The target is serine acetyltransferase from Bacillales.

Target sequence: MLTELRQDLRAAKGSALSTILANRGFHALLFYRISRMLWKRKIPLIPLVLTRFIQVLYSIDIDYRARIEGGCIIVHGCGLVIGKGAVVGRNAKLYHGVTLGASHGSKGGFPMLGDNVMVGCGAKLLGKITVGSNVMIGANAVVVENIPNDCTAIGIPAKVIRNKDKSNSTRGKFPNPAVL

Starting minibinder sequence: SKEELIEILKKRKEEVEKFLEEAGDKVQEYAGARDDITPEDDIMYARAFFKVSVAWKVIDIFDKLIEELEQ

Co-folded model of the target and the binder:
Amino acid sequence: MLTELRQDLRAAKGSALSTILANRGFHALLFYRISRMLWKRKIPLIPLVLTRFIQVLYSIDIDYRARIEGGCIIVHGCGLVIGKGAVVGRNAKLYHGVTLGASHGSKGGFPMLGDNVMVGCGAKLLGKITVGSNVMIGANAVVVENIPNDCTAIGIPAKVIRNKDKSNSTRGKFPNPAVL
Amino acid sequence: SKEELIEILKKRKEEVEKFLEEAGDKVQEYAGARDDITPEDDIMYARAFFKVSVAWKVIDIFDKLIEELEQ
């Protein structure tokens, strides 16, 4: 818990004090990590109460049974939904309006994301899919299939584009959707 | 023939994709999808997550080989 929180704090681009006091994405992660720790220790009810508290305050719905590794950045955060079986690797960047959830008509399960994944605002990752590392998910993309390492997924339904170099996804001439 | 080699590689890639799915099932089992997950299950989670990472690297190798042969 403390290691992951320290990594979350370092990932945030403010001073430590401003992040602790004012960063709503960090607050949501803090309460999530406390809730998950308590749930793993079999403490009843409190994990749900803490999760509900953040949902009411920030409109951020992170299930305490989800697994989110350290260094996560939540940008804006409102409308973010992370379901109970979701797995998110290290150094993820998650924008507002993102859903990591189940889907109908398939084997039960939730998305599993590797390391260094960026999920653009409004994107929906649905069902039992495995996303590799160093992946970018475009704004409002609907992802229902696996995504290999070093790819970008865009559109509805999302199409997978292999990144040609490290800077391809960051070399865009326009700001990402979260910078409006 | 070249076409036969590509088909063999695609078939072997499918076997790795099945392994990826099985490893992903274990990641979900130990991550938090089960009601009875405990802190002591973290080792099993780490093993499963590592297997997923390896499977992706192997799939990338097959994809590169197939692309080279299709040129």

Every structure and binding outcome described here comes from a computer prediction, and none has been measured.

## Tyrosine 45

Gain, loss or no change from Y45M? A predicted loss. Tyr45, on the binder's second helix, lies against the target's Arg67 and Val87 and hydrogen bonds to Glu69. Methionine keeps the packing but has no hydroxyl for that bond. The binder also shifts, gaining contacts with the target's Lys84 and Lys128 while its Ala31 leaves Arg36 and Arg67. The ring and hydroxyl probably help fix the pose, so the starting design remains our template, the best design so far.

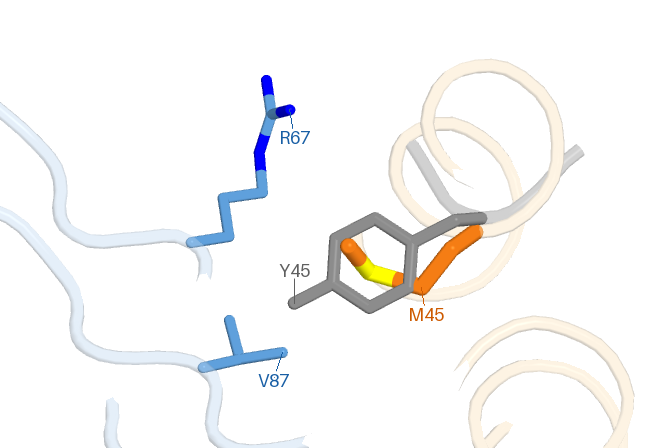
Y45M by the target's Arg67 and Val87, with the earlier binder laid onto the new pose; the old side chain is gray, the new one orange and target residues blue. Only one of the repeated predictions is pictured each time, with dashes for its possible hydrogen bonds; the description keeps to bonds found in a majority of the models.

## Glutamate 67

After E67D, does the binder bind the target more or less avidly? Apparently neither; predicted binding looks unchanged. The binder's Glu67, near the end of the second helix, forms a salt bridge with the target's Arg162. Aspartate, one carbon shorter, makes no lasting contact. The bridge seems dispensable, perhaps because the binder's Asp60 and Asp63 also pair with that arginine. The template stays.

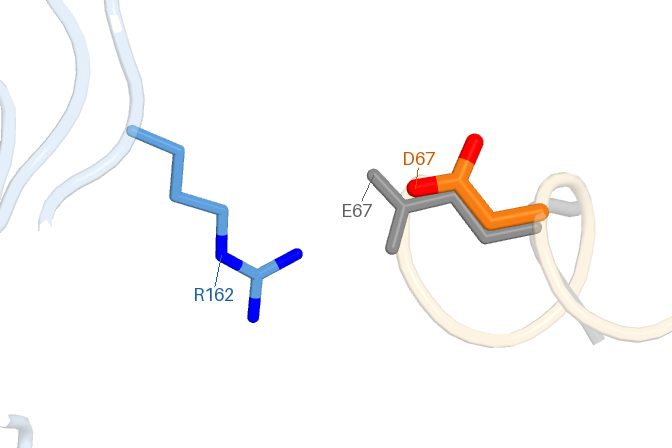
E67D and the target's Arg162.

## Positions 25, 42 and 49

Is the combination of D25F, D42P and F49G a gain-of-affinity change? No, predicted affinity falls sharply, and the variant has no reliable pose. In the template, Asp25 on the first helix pairs with the target's Lys128. On the second helix, Asp42 pairs with Lys40 and Arg67, and Phe49 rests on Val87 and Gly89. The mutations remove these charges and the ring, and both proline and glycine can destabilize a helix. We cannot say which matters most, and we keep none.

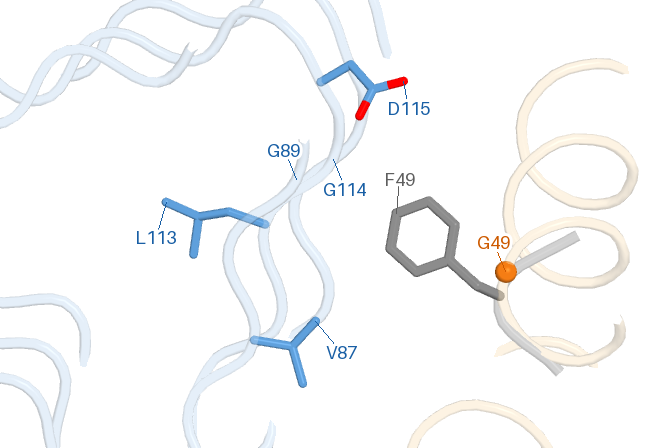
F49G near the target's Val87, Gly89 and Gly114, with the variant laid onto the template's pose.

## Leucine 20

What does L20P do to the interaction with the target? It is predicted to loosen it greatly, leaving no dependable pose. The binder's Leu20 only brushes the target's Thr130 and Asn146, so lost contact is a poor explanation. But it sits within the first helix, where proline cannot donate the backbone hydrogen bond that a helix needs. The damage is probably to the binder's own fold, and we keep leucine.

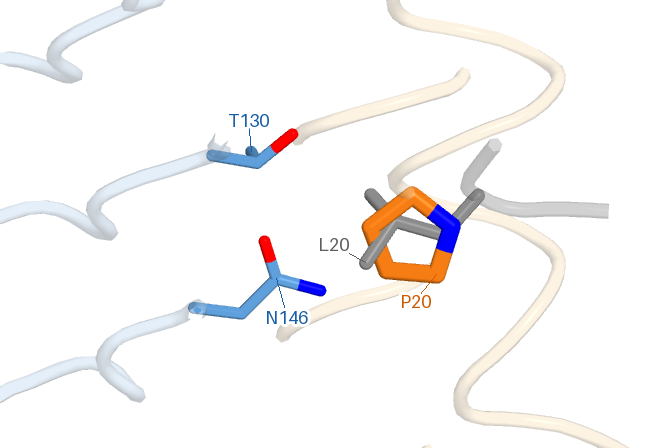
L20P beside the target's Thr130 and Asn146.

## Aspartate 63

Does D63W cost us anything in binding to the target? No, it is predicted to gain binding. Asp63, on the binder's second helix, has a salt bridge with the target's Arg162. Tryptophan gives that up and lies against Pro148, Cys151 and Arg162 itself. A broad ring can cover proline and cysteine while stacking on an arginine, which plausibly offers more than another exposed charge pair. This variant becomes the template.

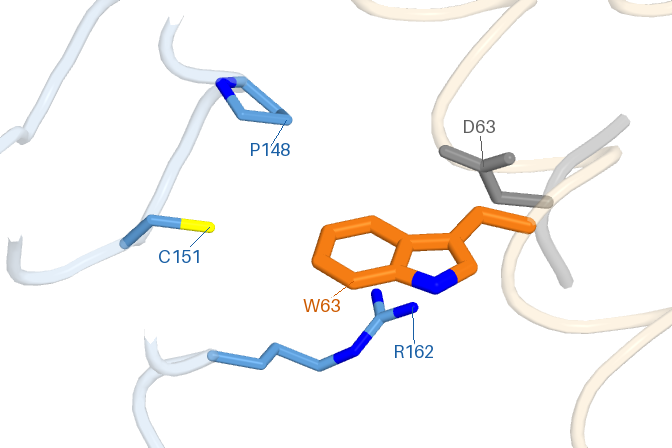
D63W with the target's Pro148, Cys151 and Arg162.

## Alanine 31

Is A31I likely to make the binder stickier toward the target? No, it is predicted to be far less sticky. Ala31, at the end of the binder's first helix, touches the target's Arg67 and hydrogen bonds through its backbone to Arg36. Isoleucine does neither and meets Gly85 instead. The binder's Val27, Gln28 and Asp35 also lose their contacts with Val87, Met112 and Arg65, respectively. A bulky, branched side chain seems to prevent the close approach this spot needs, so the template keeps alanine.

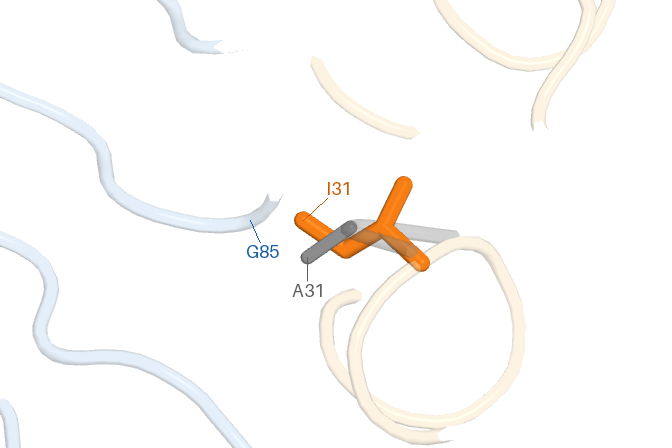
A31I by the target's Gly85, with the earlier binder laid onto the new pose.

## Arginine 34

Gain, loss or no change from R34L? A large predicted loss, with no trustworthy pose. Arg34 lies in the loop between the binder's helices and only grazes the target's Trp39, so its contacts do not explain the result. It may help shape the loop in a way that a nonpolar leucine cannot. Arginine stays.

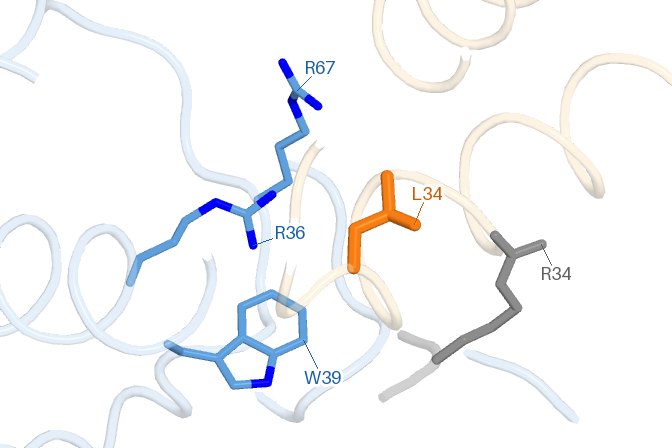
R34L near the target's Arg36, Trp39 and Arg67, with the variant laid onto the template's pose.

## Positions 24, 31 and 37

After G24A, A31G and I37P together, does the binder bind the target more or less avidly? More avidly, the prediction suggests. In the first helix, Ala24 lightly touches the target's Met112, as glycine did, and now Thr130 too. Gly31 gives up alanine's contact with Arg67 but keeps the backbone bond to Arg36. In the loop, Pro37 preserves isoleucine's packing on Trp39 and its backbone bond to Lys42, and also leans on that lysine.

Elsewhere, the binder's Phe49 and Val52 settle against Met112 and Tyr45 against Glu69, while Gln28 leaves Met112 and Phe49 leaves Val87. Alanine may steady the helix, glycine may allow a closer fit, and proline may stiffen the loop. None can take the credit alone, and all three enter the template.

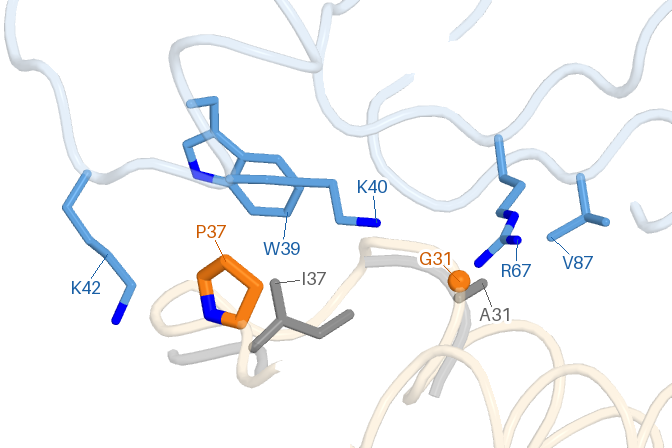
I37P and A31G among the target's Trp39, Lys40, Lys42, Arg67 and Val87.

## Alanine 33

Is A33E a gain-of-affinity substitution? No, it reduces predicted affinity. The backbone of Ala33, in the binder's loop, hydrogen bonds to the target's Lys84. We might expect glutamate to pair with that lysine, but it rests against Gly85 and the backbone bond disappears. The binder's Gln28 gains hydrogen bonds to the backbone of Gly85 and Pro111, which apparently do not compensate. The template is unchanged.

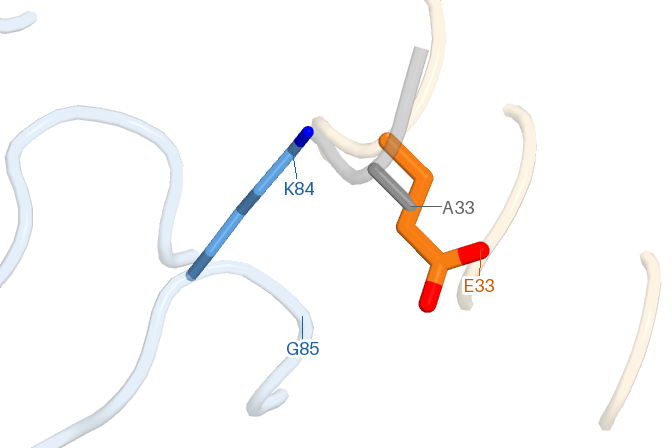
A33E beside the target's Lys84 and Gly85.

## Positions 32, 37 and 63

What do G32Q, P37W and W63D together do to the interaction? They are predicted to loosen it severely, and no convincing pose emerges. In the template's loop, Gly32 skims the target's Arg36, Trp39, Arg65 and Lys84, while Pro37 sits against Trp39 and Lys42. Larger residues could crowd this region or reshape the loop. W63D also removes the ring from Pro148, Cys151 and Arg162, reversing an earlier gain. Since designs with Asp63 did have a pose, the loop mutations probably contribute. We drop all three.

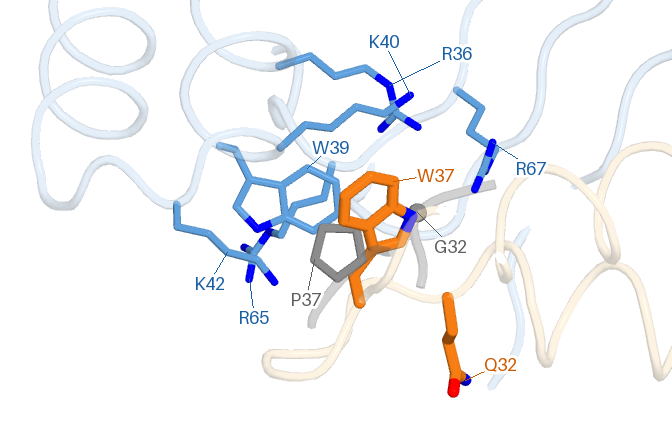
P37W and G32Q near the target's Arg36, Trp39, Lys42 and Arg65.

## Valine 27

Does V27A cost us anything in binding to the target? No, predicted binding improves. Val27, on the binder's first helix, contacts the target's Val87 and Met112, and alanine keeps only Met112. The neighboring Gln28 now lies against Val87 and hydrogen bonds to the backbone of Gly85 and Pro111, although Pro37 loses its hold on Lys42.

Trimming valine may make room for Gln28, and alanine also suits a helix better. The hydrogen bonds are unlikely to be the whole story, since they also appeared with A33E. This variant is our new template.

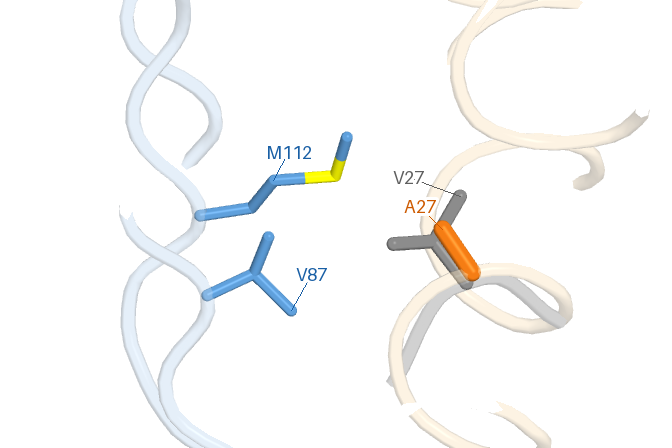
V27A with the target's Val87 and Met112.

## Positions 30, 32 and 45

Are Y30R, G32A and Y45R together likely to make the binder stickier? No, the prediction is much less sticky, with no credible pose. In the template, Tyr30 on the first helix just reaches the target's Arg67, and Gly32 passes close to Arg36, Arg65 and Lys84. Tyr45 covers Arg67, Glu69 and Val87 and hydrogen bonds to Glu69. New arginines may be repelled by this positively charged patch, and even alanine may strain the loop at position 32. These effects cannot be separated, and the template stands.

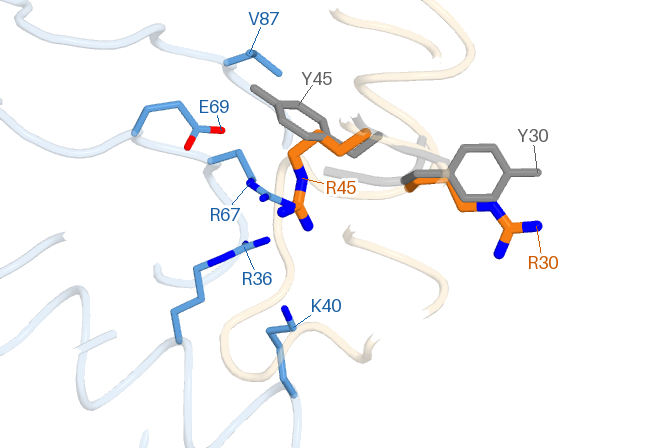
Y45R and Y30R near the target's Arg67, Glu69 and Val87, with the variant laid onto the template's pose.

## Aspartate 60

Gain, loss or no change from D60N? No appreciable change is predicted. Asp60, on the binder's second helix, paired with the target's Arg162 at the start but has no stable contact in this template. Asparagine hydrogen bonds to the backbone of Asn149. The binder's Lys64 also gains a salt bridge with Asp165, while Leu20 leaves Thr130. These exchanges seem to balance, and we keep aspartate.

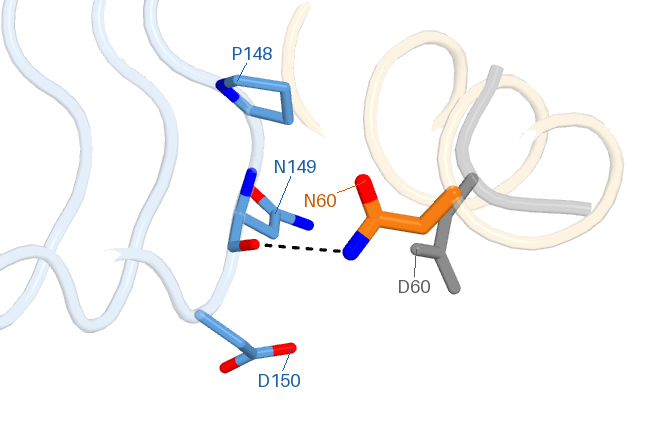
D60N near the target's Pro148, Asn149 and Asp150.

## Alanine 33 with Ala27 in place

After A33E on this template, does the binder bind more or less avidly? Apparently neither; modelled binding looks unchanged. The binder's Ala33 now only brushes the target's Arg65, Lys84 and Gly85, and glutamate again rests on Gly85. The binder's Pro37 regains its backbone bond to Lys42 but leaves Lys40, and Glu21 loses its salt bridge with Lys128.

Why does the earlier penalty vanish? Perhaps because Ala33 no longer has a bond to Lys84 to lose. A mutation's effect depends on its surroundings, and with nothing gained here, alanine stays.

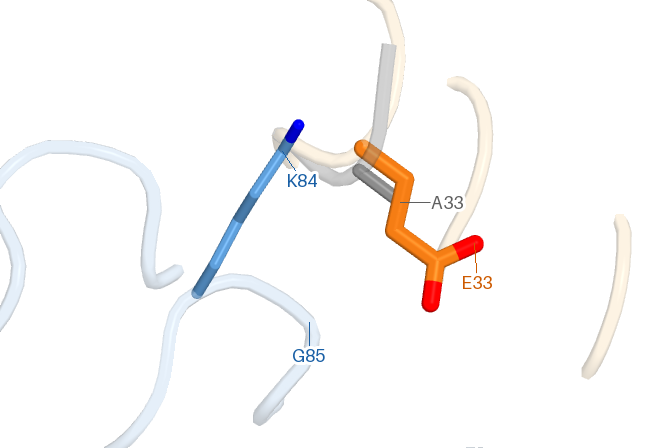
A33E in the Ala27 template, beside the target's Lys84 and Gly85.

## Glutamate 67 with Trp63 in place

Is E67D a gain-of-affinity substitution in this setting? No, predicted affinity is essentially unchanged. This time the binder's Asp67 keeps the salt bridge that glutamate makes with the target's Arg162. The outcome is much the same whether the bridge survives or breaks, which suggests it contributes little. The template retains glutamate.

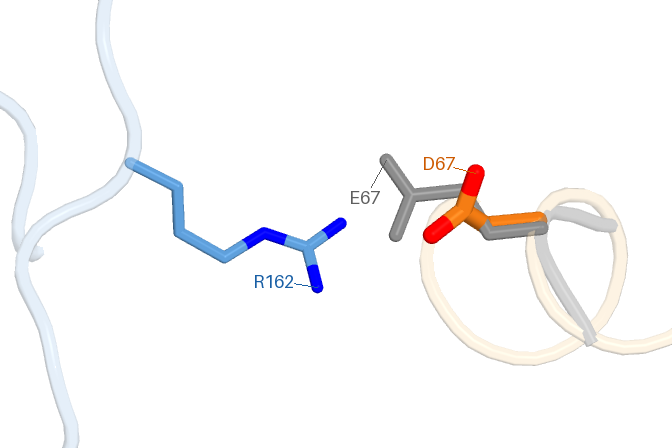
E67D in the Trp63 template, with the target's Arg162.

## Aspartate 36

What does D36T do to the interaction with the target? Nothing notable; it is predicted to hold. Asp36, in the binder's loop, forms a salt bridge with the target's Lys42, which the uncharged threonine hardly reaches. The binder's Asp35 gains a backbone hydrogen bond to Trp39, while Leu20 slips off Thr130. The lost bridge is probably either weak or offset by the new bond. The template stays.

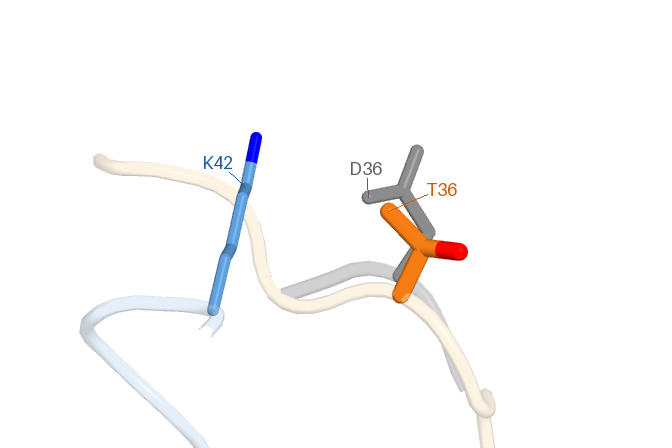
D36T beside the target's Lys42.

## What this target wants

The best design overall carries G24A, V27A, A31G, I37P and D63W. Its modelled interface is confident, and it is predicted to bind far better than the start.

Final sequence: SKEELIEILKKRKEEVEKFLEEAADKAQEYGGARDDPTPEDDIMYARAFFKVSVAWKVIDIFWKLIEELEQ

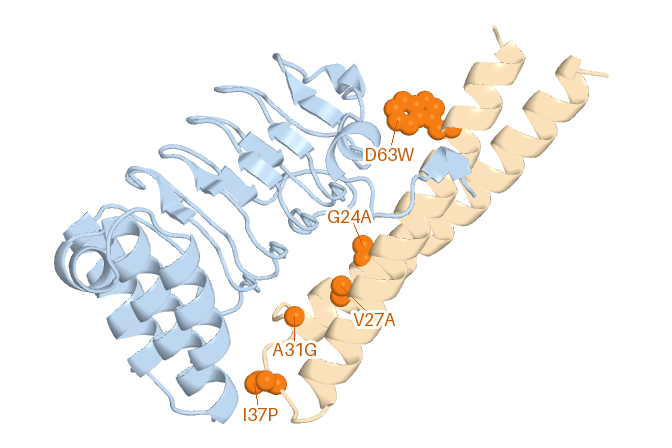
The final complex, with the target pale blue, the binder pale orange and side chains that differ from the start shown as orange spheres.

The predictions favor aromatic side chains along the binder's second helix. Tyr45 combines packing on the target's Arg67 and Val87 with a hydrogen bond to Glu69, and Trp63 outperforms aspartate against Pro148, Cys151 and Arg162. Between them, Phe49 covers the surface around Val87 and Met112, and Trp56 spans Thr130 to Gly132 and Asn146 to Asn149. Neither was mutated alone, so their importance is inferred from their contacts.

On the first helix, the predictions favor small residues: alanine at 27 and alanine or glycine at 31, with the polar Gln28 reaching the target's backbone. Ala24, Gly31 and the loop's Pro37 are supported as a set. The binder's acidic Glu21, Asp25, Asp35 and Asp42 meet the target's lysines and arginines, though not every charge pair matters: positions 36, 60 and 67 tolerate the conservative changes tried.

The predictions argue against proline within a helix, bulk at 31, leucine in place of Arg34 and methionine in place of Tyr45. More tentatively, since these changes came only in combinations, they also argue against enlarging Gly32 or bringing new positive charge toward the target's Arg67.